User: How can a binder grip a site where greasy side chains lie among lysines and arginines, which are costly to strip of water? My target is a bacterial methylmalonyl-CoA epimerase, and my binder is a nanobody.

Target: MVKKVDHIAIAVKDIEQATTFYKQLGLDVSAVEEVPDQKVRVAFIPIGETHIELVEPMSKDSPISAFLEKRGEGLHHICLETDQIDHTVEHLQEQGVRMIDKSPRTGSRQTRIAFVHPKANAGVLTELVEHPDDKQSH

Starting nanobody: QVQLQESGGGLVQAGGSLRLSCAASGSTLGDFILTWYRQAPGKQREWVATMLGFGDKSYASSVEGRFTLSRDNAKNTVYLQMNSLKPEDTAVYYCNLYIDRADYWGQGTQVTVSS

Co-folded model of the target and the binder:
């Protein structure tokens, strides 16, 4: 079922500036990667079995730019890892949980993902992910 | 107050294309979930496609590869491009917008695909 927090995604205006805090904590920050399909730049900060994902828009037409203008910098979503995403999604629907994705789909780097509607979790956008490639998904 | 207006429906021959619009007023589309549904006469409402505010998109298997979501932030609008239309795509199409912790619905736009 759900195994761990896979990652926490944070929307930021300037990724290099945002990494300063994590470096001051003594954490390793990955090289910045561009994800042109999503019009974002990302950095990863491994912490134990989970990681922080910093997400910066590449341009004004990035969806992350619109998010930042509406909400400001901060938490974008949390991602929980499951070893059986098909069962997990089906079970949540049987319990009446409002889902964005009614069945799992392919995420980044061939992960399988499904989003839970934020109304189901106190306004928090929640992603479900299944191994083995979920560390490259956002 | 947030309001939605669907448009772009109409009559089209099988194999043709239409682009539906869902235009929002009263709030800026920045952190939202927009979902297209459709309902044919005498049938239950069917999920078609969903766009998340950060750009992720998902589609029902019956429309994947034929329908494409896009957005125009300046116009506060999400589009559903419908290609290779089939008679079974005939329905009233509705958009639902979840924004600012509330759900909003449009009144629907009719799509009719003749064989």
């Amino acid at each position: 079922m759900v195994k761990k927090v896979d990652h926490i995604a944070i929307a930021v205006k300037d990724i290099e500036q945002a990494t300063t805090f994590y470096k001051q904590l003594g954490l390793d920050v990955s090289a910045v990667e561009e994800v042109p399909d999503q019009k974002v730049r990302v950095a990863f900060i491994p912490i134990g079995e989970t990681h922080i994902e910093l997400v910066e828009p590449m341009s004004k037409d990035s969806p992350i730019s619109a998010f930042l203008e509406k909400r400001g910098e901060g938490l974008h979503h949390i991602c929980l890892e499951t070893d059986q995403i098909d069962h997990t999604v089906e079970h949540l629907q049987e319990q009446g949980v409002r889902m964005i994705d009614k069945s799992p789909r392919t995420g980044s780097r061939q992960t399988r993902i499904a989003f839970v509607h934020p109304k189901a979790n106190a306004g928090v956008l929640t992603e479900l992910v299944e191994h083995p490639d979920d560390k490259q998904s956002h | 107050q947030v309001q939605l207006q669907e448009s772009g429906g109409g009559l089209v021959q099988a194999g043709g294309s239409l682009r539906l619009s869902c235009a929002a007023s009263g709030s800026t589309l920045g952190d939202f979930i927009l979902t297209w549904y459709r309902q044919a006469p005498g049938k239950q409402r069917e999920w078609v496609a969903t766009m998340l505010g950060f750009g992720d998109k998902s589609y029902a298997s019956s429309v994947e590869g034929r329908f494409t979501l896009s957005r125009d932030n300046a116009k506060n609008t999400v589009y559903l491009q419908m290609n290779s239309l089939k008679p079974e795509d005939t329905a009233v199409y509705y958009c639902n917008l979840y924004i600012d912790r509330a759900d909003y619905w449009g009144q629907g736009t009719q799509v009719t695909v003749s064989s």

Expert: It has to balance covering nonpolar surface against accommodating charge. Every structure and outcome here is computed, with no binding measurements behind it. Each step is compared with the reference, the best design so far. Numbering runs sequentially along each chain, without an antibody scheme.

User: In CDR3, the binder's Asp100 forms a salt bridge with target Lys70. In what direction, if any, would D100P move binding?

Expert: Sharply downward, by prediction. No reliable bound arrangement emerges. Proline removes the charge and restricts the backbone, and either could be responsible.

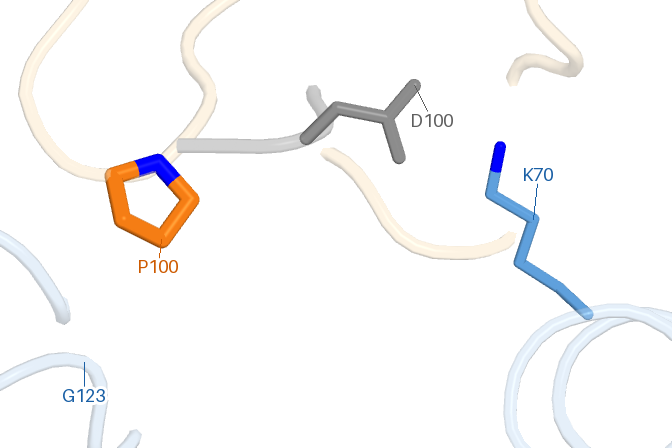
D100P is overlaid on the earlier pose near target Lys70 and Gly123, with the old side chain gray, the new one orange and target residues blue. Dashes in these pictures mark polar contacts in a single prediction; the discussion ignores those that don't recur across predictions.

User: Gly55 in CDR2 just grazes target Pro63. Is G55F together with D100P favourable or unfavourable?

Expert: Strongly unfavourable in the prediction, again without a trustworthy complex. D100P does that alone, so we learn only that Phe55 fails to rescue it.

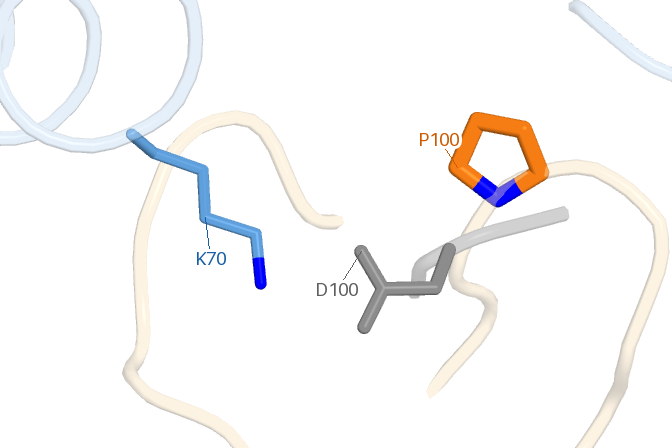
D100P from this pair is overlaid on the earlier pose beside target Lys70.

User: Binder Gly53 also brushes target Pro63. Is the G53F version a better binder than the reference?

Expert: Yes, it is predicted to be better, and it becomes the reference. Phe53 rests against target Phe67, His76 and Leu125, while binder Asp31 gains a salt bridge to target Lys70. The ring probably covers a largely nonpolar patch that glycine leaves open.

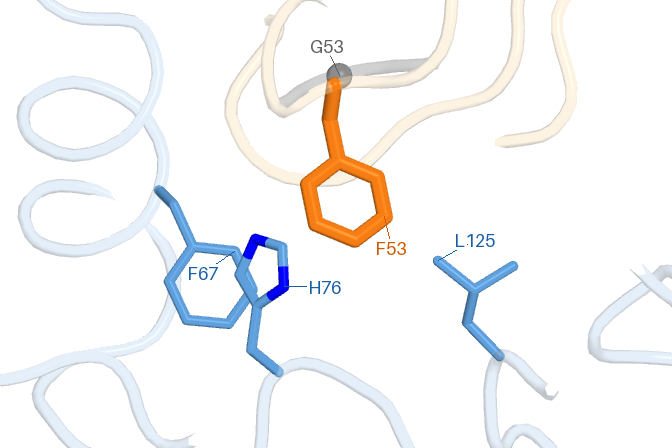
G53F is shown with target Phe67, His76 and Leu125.

User: Asp31 in CDR1 now touches target Phe67 and pairs with Lys70 and Arg71, while binder Ser58 lies against target Arg105. Which way would D31F with S58T move binding?

Expert: Downward, as modelled. Phe31 meets target Phe67, Arg71 and Pro118, and Thr58 adds a hydrogen bond to target Asp101. However, the salt bridges disappear, as does the backbone hydrogen bond from binder Thr28 to target Lys70. Those losses may outweigh the gains, though neither mutation is isolated.

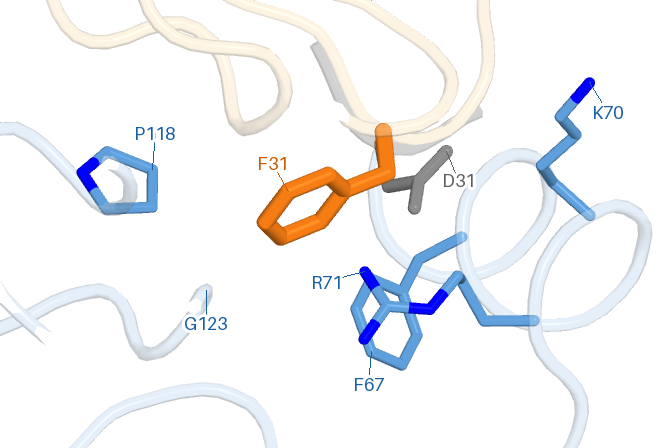
D31F is shown with target Phe67, Lys70, Arg71 and Pro118.

User: Binder Ile33 contacts target Ile100, His117 and Pro118. State whether D31F with I33V is favourable or unfavourable.

Expert: Favourable, by prediction, so both join Phe53 in the reference. Phe31 reaches target Leu125 as well as Phe67, Arg71 and Pro118, and Val33 keeps isoleucine's partners. The smaller valine may let the ring settle in far enough to repay the lost salt bridges, but the credit belongs to the pair.

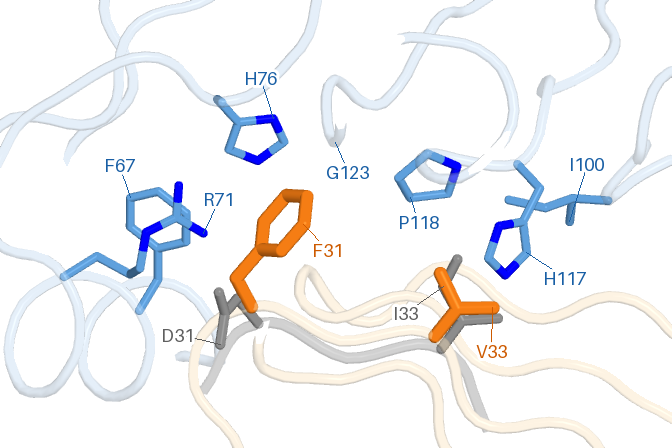
D31F and I33V are shown with target Phe67, Arg71, Ile100, His117 and Pro118.

User: Binder Ser58 still leans on target Arg105. Does S58T alone make a better binder than this reference?

Expert: No, they are predicted to be on par, and serine stays. Thr58 touches the same arginine, its extra methyl apparently adding little. This hints that the earlier setback with D31F owes more to retaining Ile33 than to threonine.

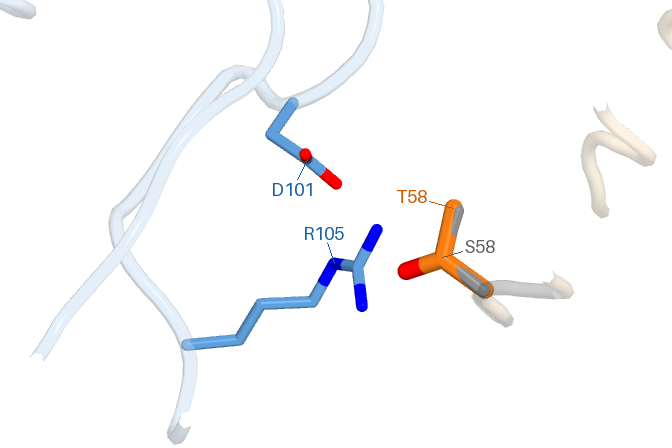
S58T is shown beside target Asp101 and Arg105.

User: Binder Val33 sits against target Ile100, His117 and Pro118. In what direction would V33L move binding?

Expert: Steeply downward in the prediction, with no dependable placement of the nanobody. Valine and isoleucine both branch next to the backbone and are both accommodated. Leucine branches one carbon farther out, so shape is the likely problem.

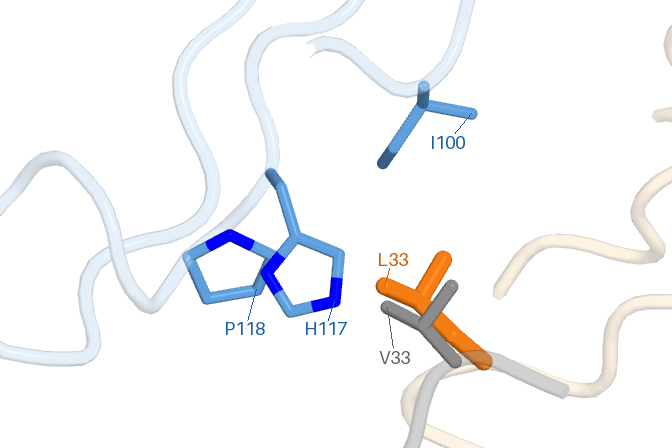
V33L is shown with target Ile100, His117 and Pro118.

User: Binder Lys57 hardly reaches target Arg105, the partner of Ser58. Is K57T with S58T favourable or unfavourable?

Expert: Neither; it looks neutral as modelled, and the reference stands. Thr57 remains marginal, while Thr58 keeps the arginine contact and hydrogen-bonds to target Asp101. That bond may merely replace one with water.

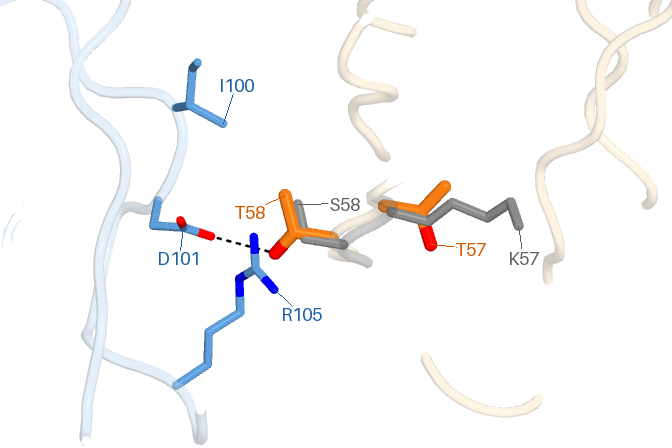
K57T and S58T are shown near target Ile100, Asp101 and Arg105.

User: Binder Ser27 hydrogen-bonds to target Lys70, and binder Phe53 covers target Phe67, His76 and Leu125. Does S27T with F53I improve on the reference?

Expert: No, it is predicted to be a much poorer binder, without a convincing complex. Isoleucine may be a bad substitute for a flat ring, although Thr27 could contribute.

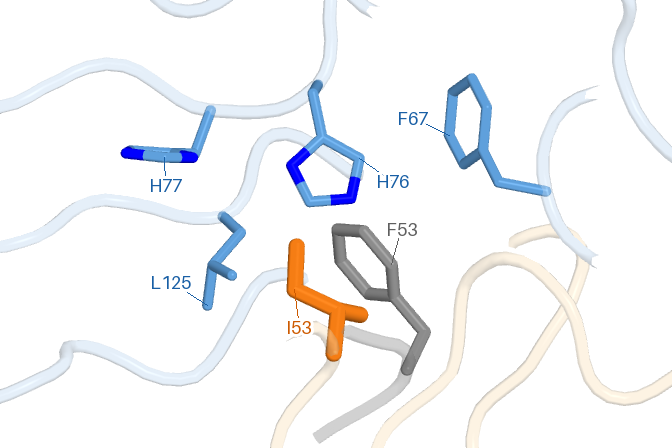
F53I is shown with target Phe67, His76, His77 and Leu125.

User: Which way would binding go if F53S alone replaces that ring?

Expert: Far downward, by prediction, and no credible pose appears. This step isolates position 53, suggesting that a small polar side chain cannot replace the ring's packing. The starting design does dock with glycine there, so serine's hydroxyl or the altered CDR1 may also matter.

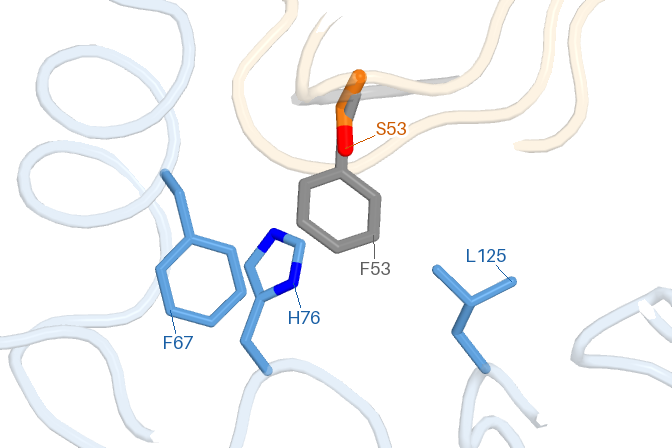
F53S is shown with target Phe67, His76 and Leu125.

User: The neighbouring binder residue, Phe54, touches target His76, Phe115 and Leu125. State whether F53I with F54I is favourable or unfavourable.

Expert: Very unfavourable as computed, leaving the binding geometry unresolved. Both positions remain hydrophobic, so greasiness alone seems insufficient. Ring shape or reach probably counts at one or both.

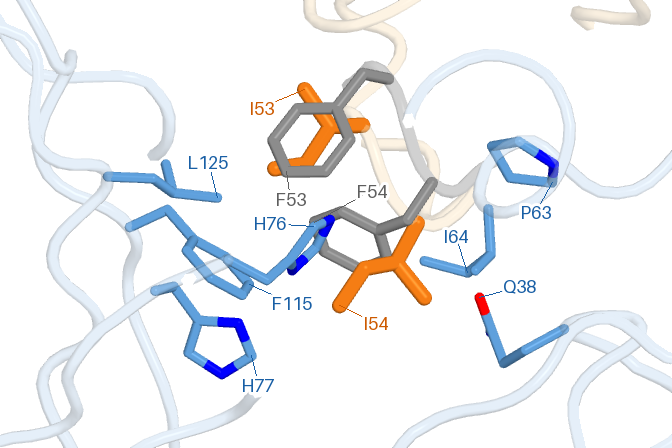
F53I and F54I are shown with target Pro63, His76, Phe115 and Leu125.

User: Asp103 in CDR3 makes salt bridges with target Arg98 and Lys119. Is the D103L version a better binder?

Expert: No, it is expected to be far poorer. Leu103 still touches Lys119, but both bridges go, along with binder Thr28's bond to target Lys70. A new hydrogen bond from binder Ser58 to target Asp101 does not compensate. These basic target residues probably need a negative partner.

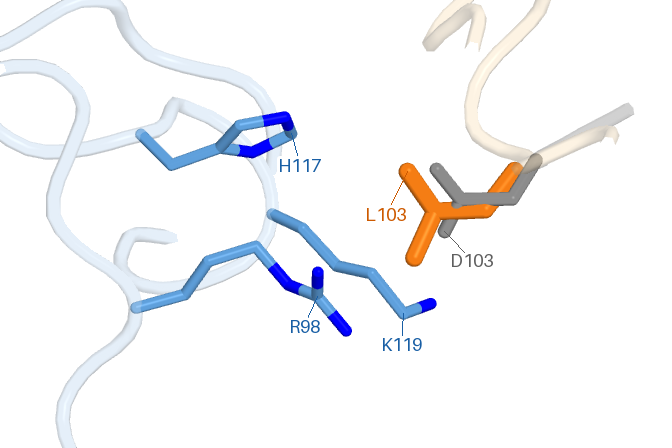
D103L is shown with target Arg98, His117 and Lys119.

User: Binder Phe31 contacts target Phe67, Arg71, Pro118 and Leu125, and binder Leu52 contacts target Ile100 and Phe115. Where would F31A with L52V move binding?

Expert: A long way downward, by prediction. Ala31 retains only Phe67 and Arg71, and Val52 trades Phe115 for Leu125. Other contacts shift: binder Trp47 meets target Lys102, for example, and binder Thr28 loses its hydrogen bond. Shrinking both side chains likely loosens the packing, though their shares cannot be separated.

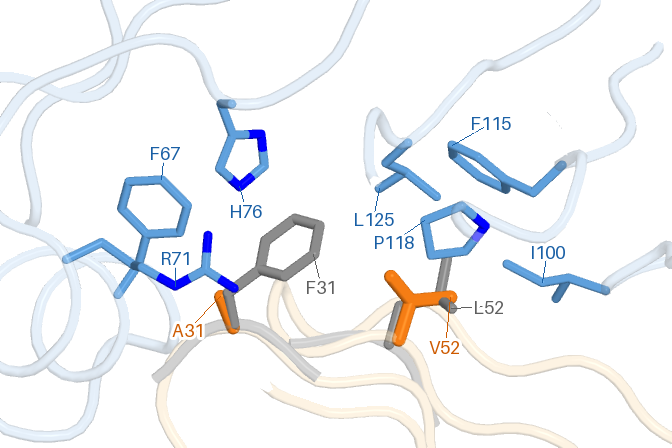
F31A and L52V are shown with target Phe67, Arg71, Ile100, Phe115 and Leu125.

User: With binder Val33 against target Ile100, His117 and Pro118, and binder Ser58 against target Arg105, is V33L plus S58D favourable or unfavourable?

Expert: Heavily unfavourable as modelled, with no reliable pose. V33L suffices for that, so whether Asp58 could pair with the arginine remains open.

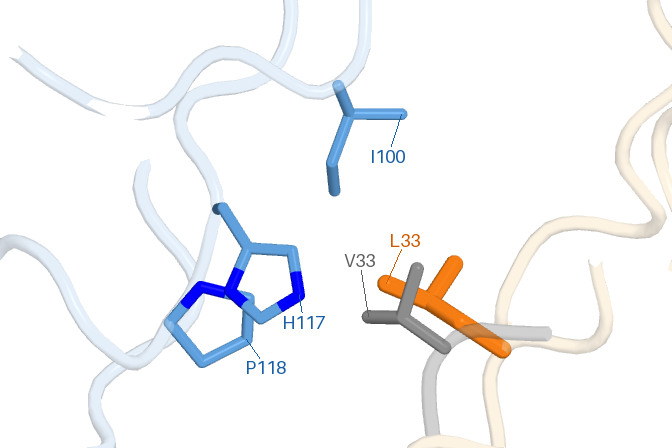
V33L from this pair is shown with target Ile100, His117 and Pro118.

User: Binder Gly30 skims target Ala66, Phe67 and Lys70, while binder Tyr98 lies along target His117, Pro118 and Lys119. Does G30E with Y98E give a better binder?

Expert: No, predicted binding is much poorer, and the nanobody's placement is uncertain. Nearby lysines do not guarantee that glutamate helps. Losing the tyrosine ring or crowding position 30 could each explain it.

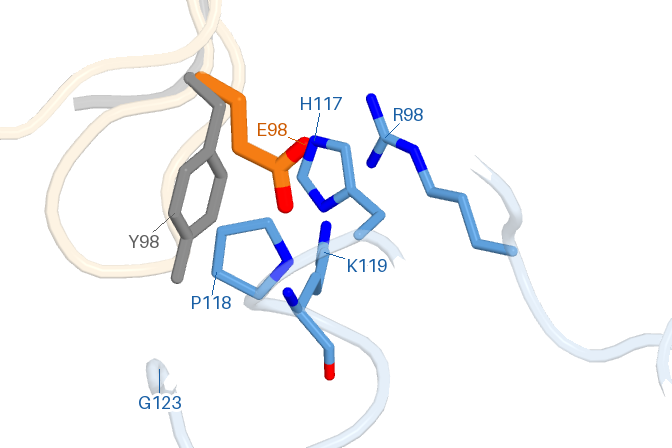
Y98E is overlaid on the earlier pose near target Arg98, His117, Pro118 and Lys119.

User: At those same positions, which way would G30E with Y98A move binding?

Expert: Sharply downward again in the prediction, with no settled complex. A charge at 98 is therefore unnecessary for the drop, but both variants lose the ring and carry Glu30, so the cause stays ambiguous.

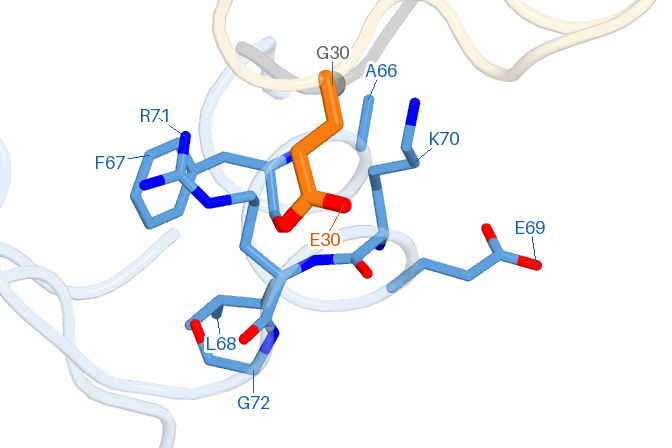
G30E is overlaid on the earlier pose near target Ala66, Phe67, Glu69 and Lys70.

User: Binder Phe31 and Phe53 share target Phe67 and Leu125 as partners. State whether F31D with F53W is favourable or unfavourable.

Expert: Unfavourable, by prediction. Asp31 regains salt bridges to target Lys70 and Arg71 but gives up Pro118 and Leu125. Trp53 keeps phenylalanine's partners and hydrogen-bonds to target His76. A larger ring thus seems to fit, though its bulk or the lost packing at 31 may cost more than the polar bonds return.

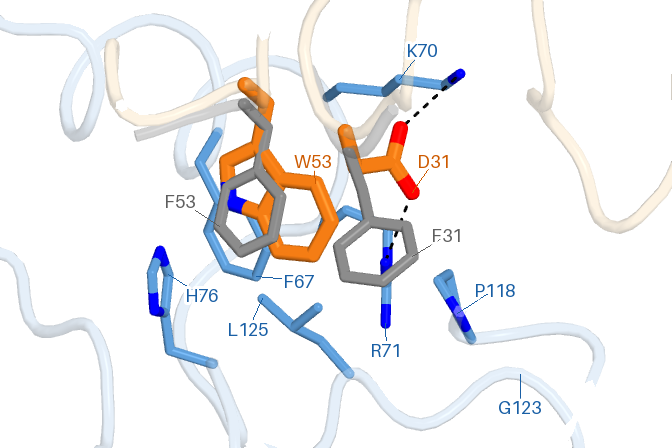
F31D and F53W are shown with target Phe67, Lys70, Arg71, His76 and Leu125.

User: Binder Phe54 nestles against target His76, Phe115 and Leu125. Is the F54H version better than the reference?

Expert: No, it is modelled as a far poorer binder. His54 keeps His76 and Phe115, but both it and binder Phe31 lose target Leu125, which binder Leu52 now touches. A smaller, more polar ring probably suits this greasy patch badly.

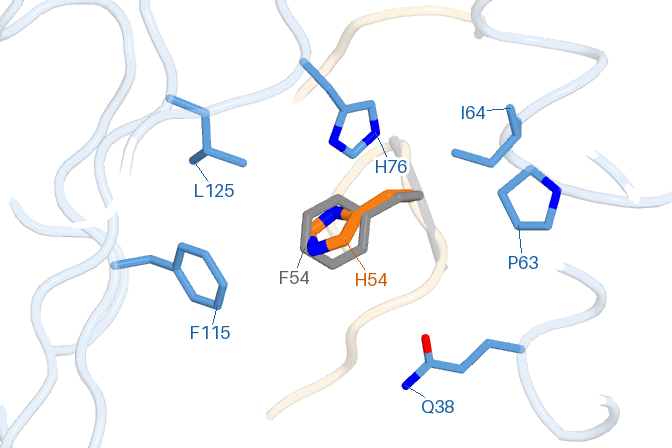
F54H is shown with target His76, Phe115 and Leu125.

User: Which design comes out best overall?

Expert: The one carrying G53F, D31F and I33V. It is predicted to bind far better than the start, with moderate confidence in the modelled interface.

Its sequence: QVQLQESGGGLVQAGGSLRLSCAASGSTLGFFVLTWYRQAPGKQREWVATMLFFGDKSYASSVEGRFTLSRDNAKNTVYLQMNSLKPEDTAVYYCNLYIDRADYWGQGTQVTVSS

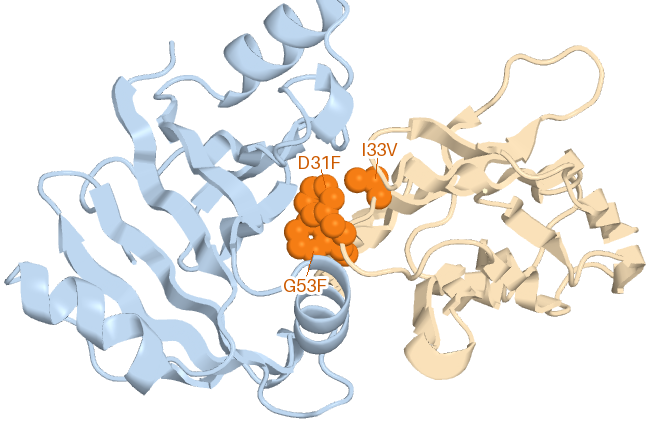
The whole final complex is shown with the target pale blue, the binder pale orange and the side chains changed from the start as orange spheres.

User: What does this target want from a binder?

Expert: The predictions favour an aromatic core bordered by acidic residues. Binder Phe31, Phe53 and Phe54 gather around target Leu125 and between them cover Phe67, His76 and Phe115. Single mutations support phenylalanine at 53 and 54, whereas Phe31 is favoured only alongside the compact Val33. Binder Leu52 and Tyr98 extend the packing, though neither is tested alone.

Around that core, the predictions favour keeping binder Asp103 opposite target Arg98 and Lys119, and probably binder Asp100 opposite target Lys70. Binder positions 57 and 58 accept threonine without gain. The changes to avoid, on this computed evidence, are leucine at 33 or 103, proline at 100, Glu30 combined with loss of Tyr98, and smaller polar or aliphatic replacements for the rings at 53 and 54.